Biochemist: This site mixes greasy methionine, phenylalanine and proline side chains with acidic groups and backbone that needs hydrogen-bond partners. How does a binder cover the first without stranding the second? The target is a putative zinc ribbon domain-containing protein from bacteria, and the binder is a nanobody.

Target sequence: MDFCQSCGMPLENPGDHGTGSDGGIDNDYWCHCLVAGRFTEPDITMEEMIDKVVGYMENHADIPKGQARPMLVTFMPTLKRWKGEGYFPPTLKHKN

Starting nanobody: EVQLVESGGGLVQAGGSLRLSCVASGIGASLNFAAWYRQPPGNERDWVATILGDVTRYADSVKGRFTVSRDNAKNTLYLQMNSLEPEDTATYYCWDLSRKIWGQGTLVTVSS

Structural biologist: It has to fit both helices and loops there. Every structure and outcome here is a model's prediction, untested by experiment. Numbering runs sequentially along each chain, without an antibody scheme. Swaps are always in the binder, and each variant is built on and compared with the best design so far.

Biochemist: Take S98T. In CDR3, Ser98 only grazes the target's Glu12.

Structural biologist: Predicted binding is weaker, and the variant has no reliable placement on the target. Threonine keeps the hydroxyl, so its branching may trouble the loop, but so faint a contact explains little.

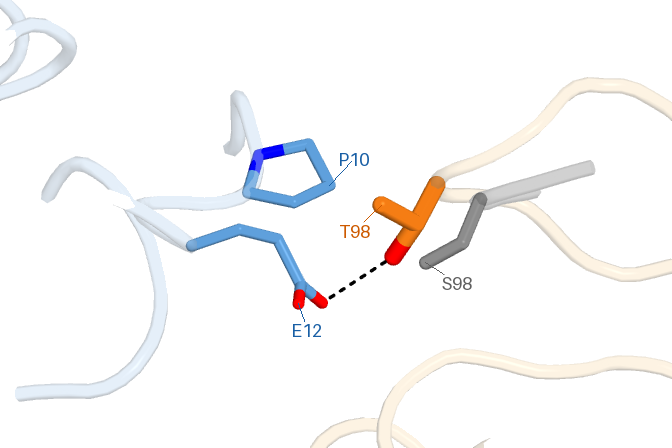
S98T near the target's Pro10 and Glu12, with the old side chain gray, the new one orange and target residues blue. Only one of the repeated predictions is pictured each time, with dashes for its possible hydrogen bonds; the text counts only contacts that most of the models share.

Biochemist: And R57Q? The binder's Arg57, in CDR2, hydrogen-bonds to the backbone of the target's Thr74 and rests against Thr74 and Thr78.

Structural biologist: That also weakens predicted binding, leaving the arrangement uncertain. Glutamine can donate hydrogen bonds, but it is shorter and uncharged, and may not reach that backbone.

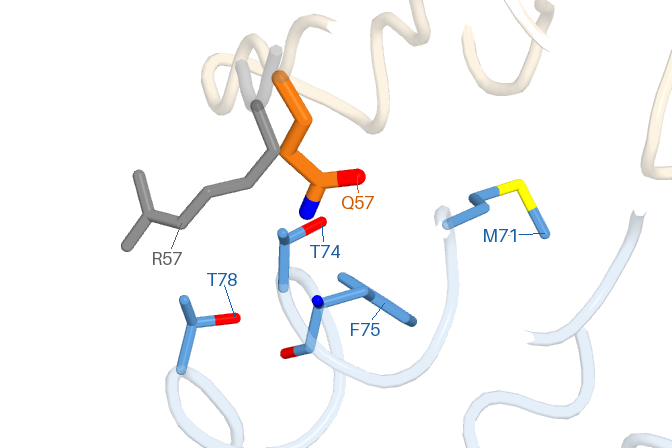
R57Q with the target's Met71, Thr74, Phe75 and Thr78.

Biochemist: What about T50D, where CDR2's Thr50 touches the target's Met71?

Structural biologist: Predicted binding is far weaker, with no dependable model of the complex. A carboxylate against methionine would probably give up its water without gaining a polar partner.

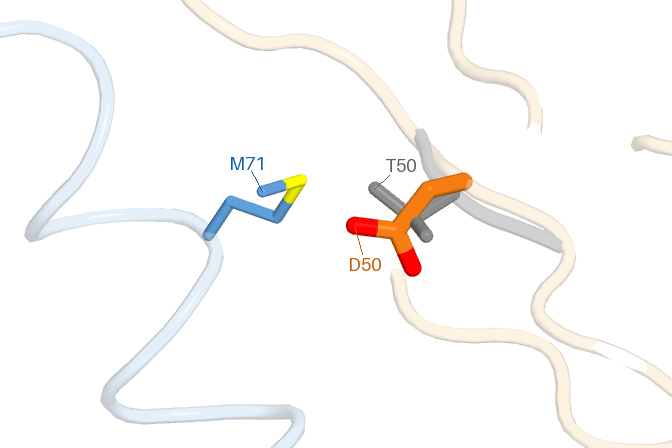
T50D by the target's Met71, with the variant laid onto the earlier design's pose.

Biochemist: Consider A35M+L52V. Ala35 in CDR1 has no consistent contact, while Leu52 in CDR2 meets the target's Phe3 and Phe75.

Structural biologist: Predicted binding is stronger, making this the best design so far. Met35 reaches the target's Met57 and Met71, and Val52 keeps both phenylalanines, though the binder's Lys100 loses the target's His60. Methionine may fill an empty hydrophobic space, or valine may fit more neatly; their shares can't be separated.

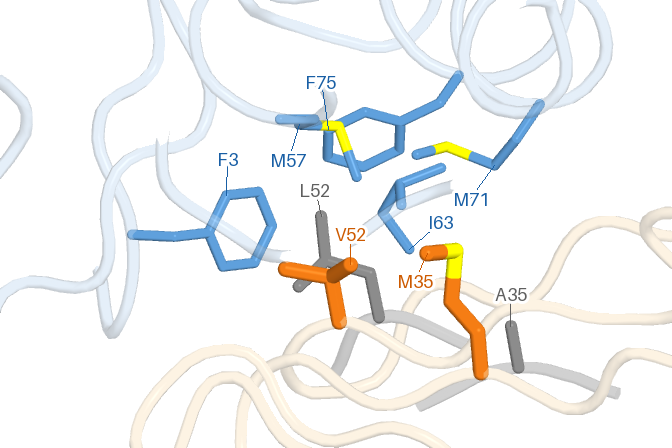
A35M+L52V with the target's Phe3, Met57, Ile63, Met71 and Phe75.

Biochemist: How does V55I+W95S fare? Val55 in CDR2 touches the target's Phe75. Trp95 in CDR3 covers the target's Met57, Ala61 and Ile63 and hydrogen-bonds to the Ala61 backbone.

Structural biologist: The pair makes predicted binding much weaker, and no trustworthy placement emerges. Losing the broad indole and its hydrogen bond seems the likelier cause, although isoleucine could contribute.

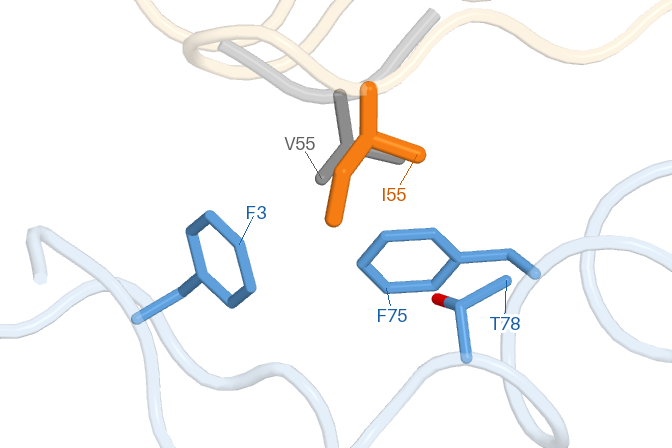
V55I with the target's Phe3, Phe75 and Thr78.

Biochemist: What happens with F33S? Phe33, in CDR1, lies against the target's Pro10 and Met71.

Structural biologist: Predicted binding is far weaker from this swap alone, and the docking is unresolved. The ring spans a target loop and a helix, which a small polar serine presumably cannot do.

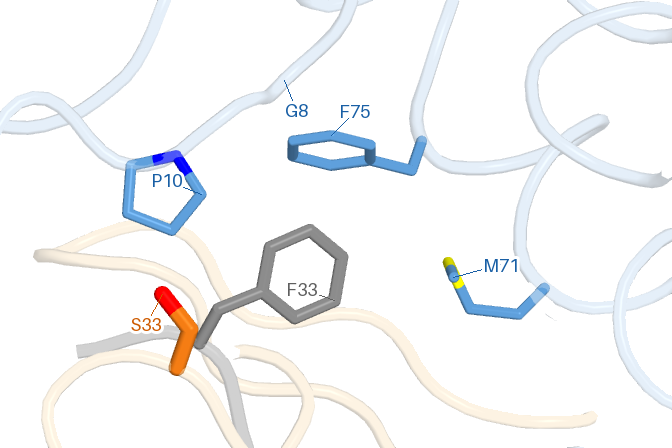
F33S with the target's Gly8, Pro10, Met71 and Phe75, the variant laid onto the earlier design's pose.

Biochemist: Then V52I+L97Q. Val52 sits against the target's Phe3 and Phe75, and CDR3's Leu97 against its Pro10.

Structural biologist: Again predicted binding is much weaker, without a credible bound arrangement. Isoleucine might crowd the phenylalanines, or glutamine might be too polar for the proline ring.

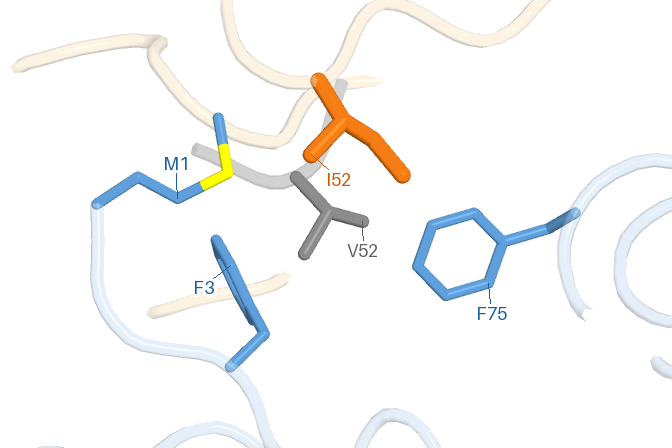
V52I with the target's Met1, Phe3 and Phe75.

Biochemist: And F33V+R57K? Phe33 contacts the target's Pro10 and Met71, while Arg57 holds its Thr74 backbone and touches Thr78.

Structural biologist: Predicted binding is weaker, and the nanobody shifts. Val33 now meets the target's Phe3 and Phe75, while Lys57 merely brushes its Val73 and Thr74. Some contacts form elsewhere, but the binder's Arg45 loses a hydrogen bond to the target's Gln67. Keeping hydrophobicity and charge seems insufficient when the shapes change.

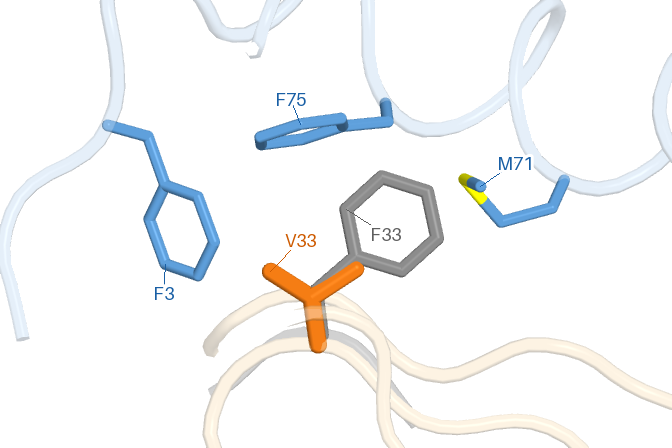
F33V with the target's Phe3, Met71 and Phe75, the old binder laid onto the new pose.

Biochemist: What of R57L+W95Q? Arg57 and Trp95 hydrogen-bond to the target's backbone at Thr74 and Ala61 respectively, and Trp95 also covers its Met57 and Ile63.

Structural biologist: The result is weaker predicted binding. Leu57 touches the target's Thr74 and Phe75 but cannot make arginine's bond. Gln95 keeps the Ala61 bond without the packing, and the binder's Leu97 moves from the target's Pro10 to its Met57. Each replacement appears to do only part of the old job.

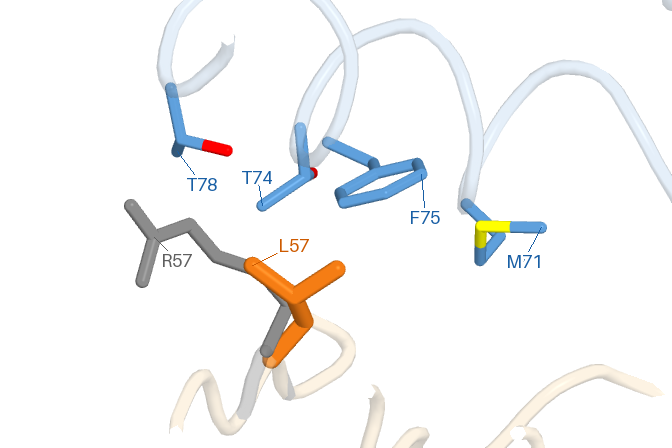
R57L with the target's Met71, Thr74, Phe75 and Thr78.

Biochemist: Take S98Y+K100L, both in CDR3. In the best design so far, Ser98 hydrogen-bonds to the target's Glu12 and Lys100 leans on its Ala61.

Structural biologist: Predicted binding is far weaker, and the complex can't be placed with confidence. The swaps remove a small hydrogen-bond donor and a positive charge, either of which may matter beside the target's acidic loops.

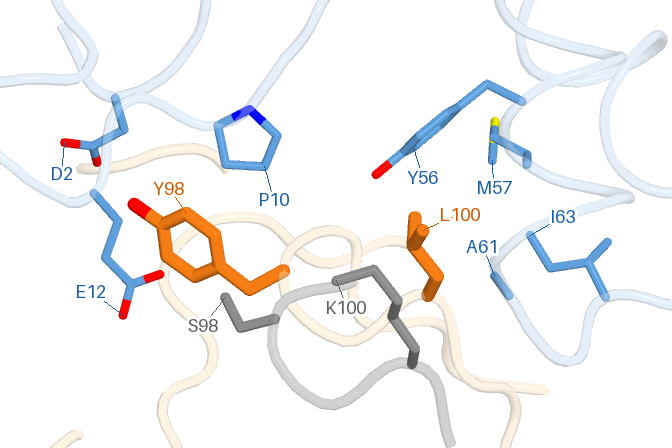
S98Y+K100L with target residues including Pro10, Glu12, Met57 and Ala61.

Biochemist: How about N32S+T50L? Asn32 in CDR1 hydrogen-bonds to the backbone of the target's Asp2, and Thr50 touches its Met71.

Structural biologist: This gives stronger predicted binding and becomes the best design so far. Ser32 bonds to the target's Glu12 instead, and Leu50 reaches both Met71 and Phe75, though Met35 loses the target's Met57. A hydroxyl suits the carboxylate and leucine suits the greasy helix face, so either could be responsible.

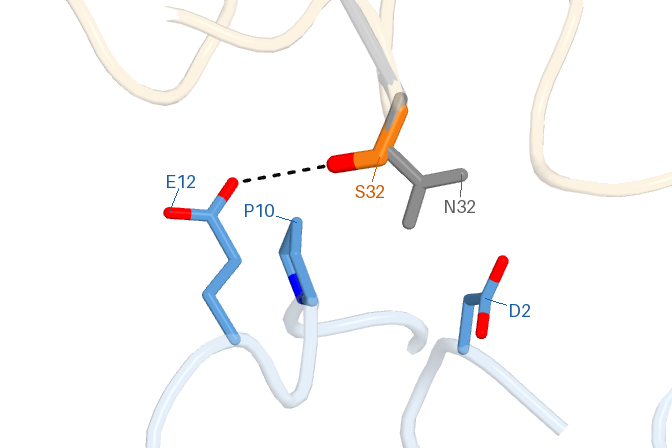
N32S with the target's Asp2, Pro10 and Glu12.

Biochemist: And V52D+G53D, in CDR2? Val52 contacts the target's Phe3 and Phe75, and Gly53 skims Phe3.

Structural biologist: Predicted binding becomes far weaker, with no convincing placement. Neighboring negative charges are probably costly against aromatic rings, and the loop may also need glycine's flexibility.

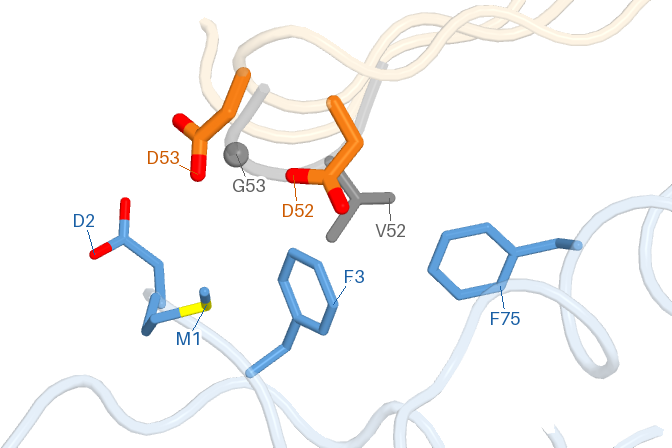
V52D+G53D with the target's Met1, Asp2, Phe3 and Phe75.

Biochemist: What about S30G+V52N? CDR1's Ser30 hydrogen-bonds to the target's Glu12, and Val52 has its two phenylalanine neighbors.

Structural biologist: Predicted binding is weaker. Gly30 makes no lasting contact, while Asn52 keeps both rings and adds a hydrogen bond to the target's Gly8 backbone. The binder's Tyr37 also loses the target's Ile63. The new bond may not repay the lost one, or the cost of burying an amide.

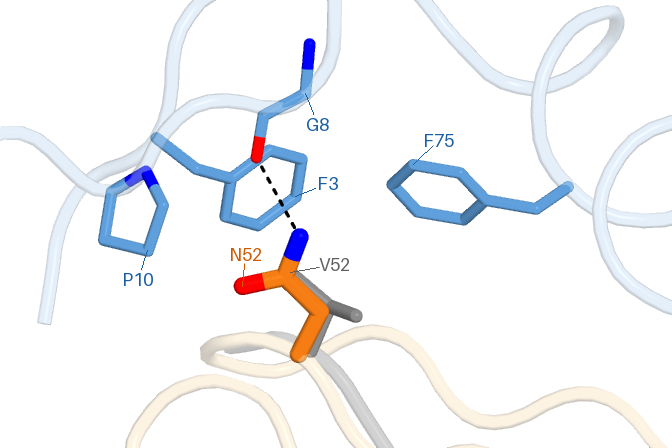
V52N with the target's Phe3, Gly8, Pro10 and Phe75.

Biochemist: Consider L97H+S98Y. Leu97 rests on the target's Pro10, and Ser98 is now only just in touch with its Glu12.

Structural biologist: Here too predicted binding is weaker. His97 keeps Pro10, and Tyr98 lies against Pro10 and Glu12 while bonding to the target's Asp2 backbone. But Ser32 loses its Glu12 bond, Phe33 trades the target's Met71 for Phe3 and Phe75, and Trp95 loses the target's Met57. The new rings seem to gain contacts at their neighbors' expense.

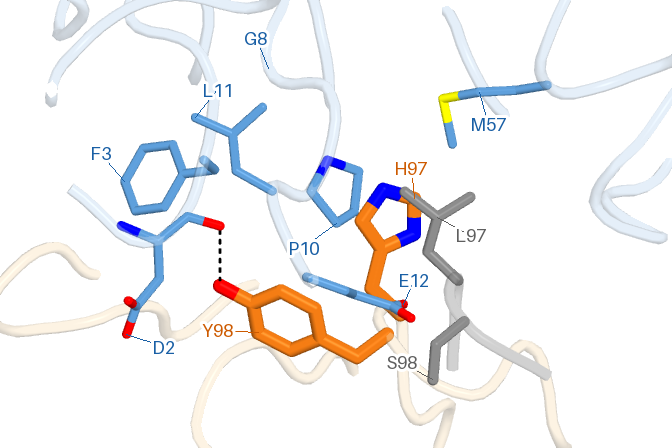
L97H+S98Y with target residues including Asp2, Pro10, Glu12 and Met57.

Biochemist: What does S30Y+L50F do? Ser30 bonds to the target's Glu12, and Leu50 touches its Met71 and Phe75.

Structural biologist: It leaves predicted binding much weaker. Tyr30 hardly reaches Glu12. Phe50 keeps leucine's partners, but Phe33 leaves the target's Pro10 and Val55 leaves its Phe75. Crowding is a plausible cause, as is the missing serine bond.

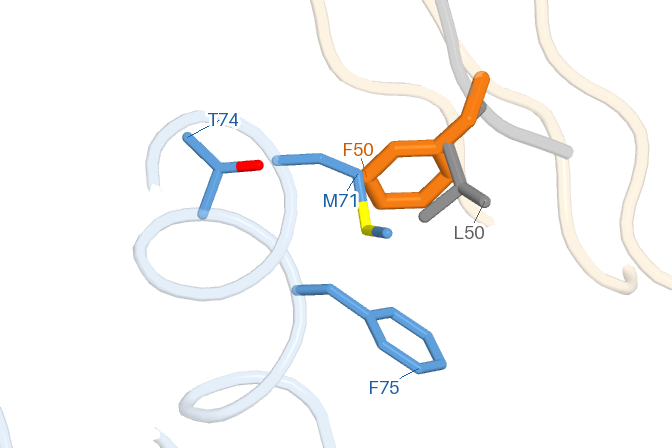
L50F with the target's Met71, Thr74 and Phe75.

Biochemist: And L50T+V52L, which restores the starting residues there? Leu50 meets the target's Met71 and Phe75, and Val52 its Phe3 and Phe75.

Structural biologist: Predicted binding is far weaker. Thr50 reaches only Met71, while Leu52 keeps both rings and adds the target's Gly8. Since Ser32 and Met35 are still present, Leu50, Val52 or their combination evidently matters, perhaps through a snug fit around Phe75.

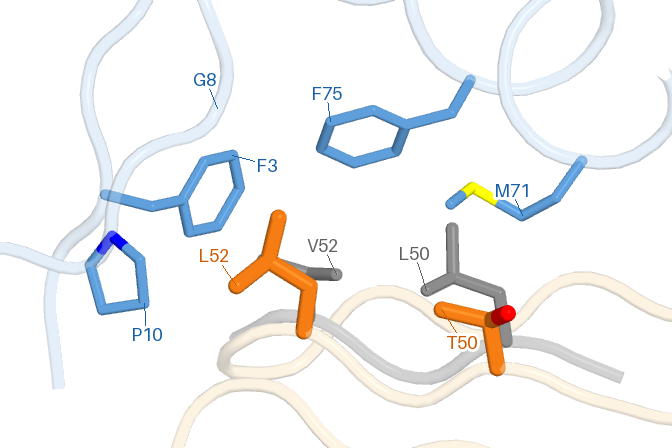
L50T+V52L with the target's Phe3, Gly8, Pro10, Met71 and Phe75.

Biochemist: Take F33T+L97M. Phe33 now touches the target's Gly8, Pro10 and Met71, and Leu97 shares Pro10.

Structural biologist: Much weaker predicted binding follows. Met97 keeps Pro10, but Thr33 touches only the target's Met1. Ser32 loses its Glu12 bond, and Tyr37 its packing against the target's Gln67. Given F33S, I suspect the missing ring, though this pair can't establish that.

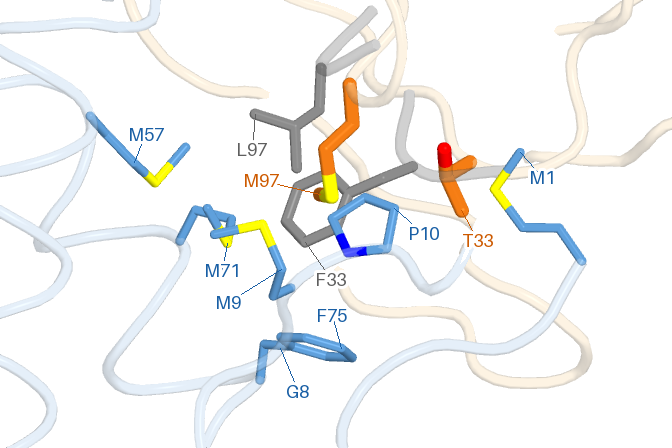
F33T+L97M with target residues including Met1, Gly8, Pro10 and Met71.

Biochemist: How does S32Q+F33R compare? Ser32 bonds to the target's Glu12, and Phe33 spans its Gly8, Pro10 and Met71.

Structural biologist: Predicted binding is far weaker. Gln32 only brushes the target's Asp2. Arg33 forms a salt bridge with Glu12, bonds to the Asp2 backbone and touches Phe3 and Pro10, but leaves Met71. Trp95 loses its bond to the target's Ala61, and Leu97 loses Pro10. Exposed polar contacts probably can't replace that nonpolar fit.

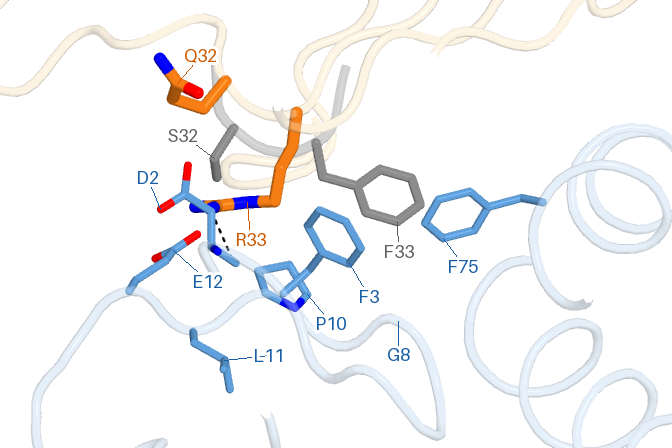
S32Q+F33R with target residues including Asp2, Phe3, Pro10 and Glu12.

Biochemist: What about I101S? Ile101, in CDR3, has no persistent contact with the target.

Structural biologist: Predicted binding is stronger, so the swap is kept. Ser101 just grazes the target's Asp62, which hardly explains the gain. A small polar residue might suit that edge or help the loop's shape.

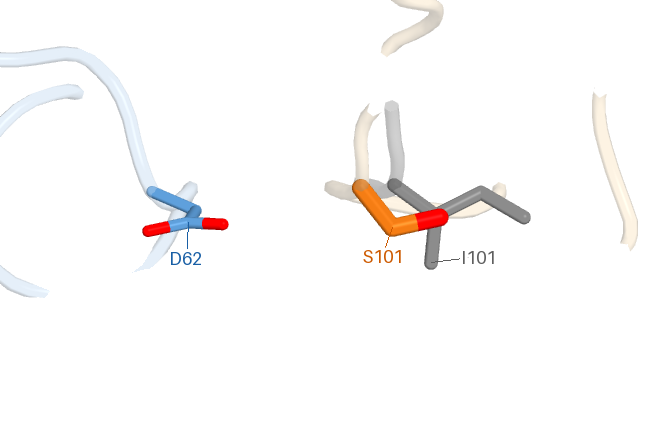
I101S beside the target's Asp62.

Biochemist: Which design is best overall?

Structural biologist: The one carrying N32S+A35M+T50L+L52V+I101S. Its predicted binding is far stronger than the starting nanobody's, and its interface is modelled with confidence.

Final nanobody: EVQLVESGGGLVQAGGSLRLSCVASGIGASLSFAMWYRQPPGNERDWVALIVGDVTRYADSVKGRFTVSRDNAKNTLYLQMNSLEPEDTATYYCWDLSRKSWGQGTLVTVSS

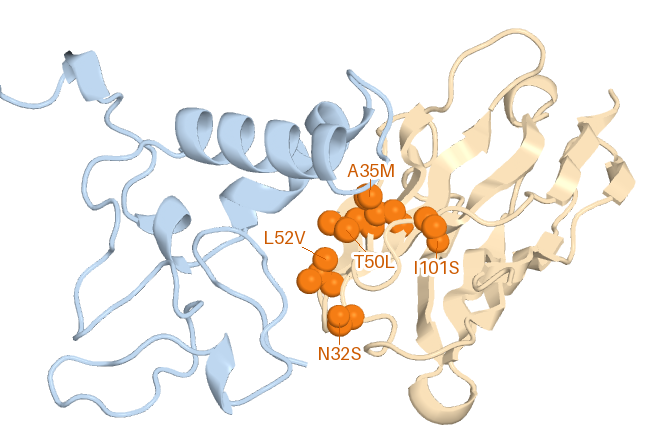
The whole final complex, with the target pale blue, the binder pale orange and side chains that differ from the start as orange spheres.

Biochemist: So what does this target want from a binder?

Structural biologist: The predictions favor well-fitted nonpolar side chains over the target's Phe3, Pro10, Met71 and Phe75. In the binder, that means an aromatic Phe33 between Pro10 and Met71, Met35 and Leu50 against Met71, compact Val52 and Val55 against the phenylalanines, and Leu97 on Pro10.

They also favor residues that both pack and hydrogen-bond to the target's backbone: Arg57 at Thr74, and Trp95 at Ala61, with its ring over the target's Met57 and Ile63. Framework residues contribute too, though none was swapped: Tyr37, Glu44 and Arg45 bond to the target's Gln67, Trp47 covers its Pro70, Met71 and Thr74, and Trp102 bonds to its Asp62 backbone. At the edges, small serines are favored at binder positions 30, 32, 98 and 101, with Ser32 bonding to the target's Glu12.

The predictions argue against acids facing the hydrophobic patch, against replacing Phe33, Arg57 or Trp95, and against bulky rings at binder positions 30, 50 and 98, though much of that evidence comes from paired swaps. A new hydrogen bond or salt bridge seems a poor trade when it disturbs the surrounding fit.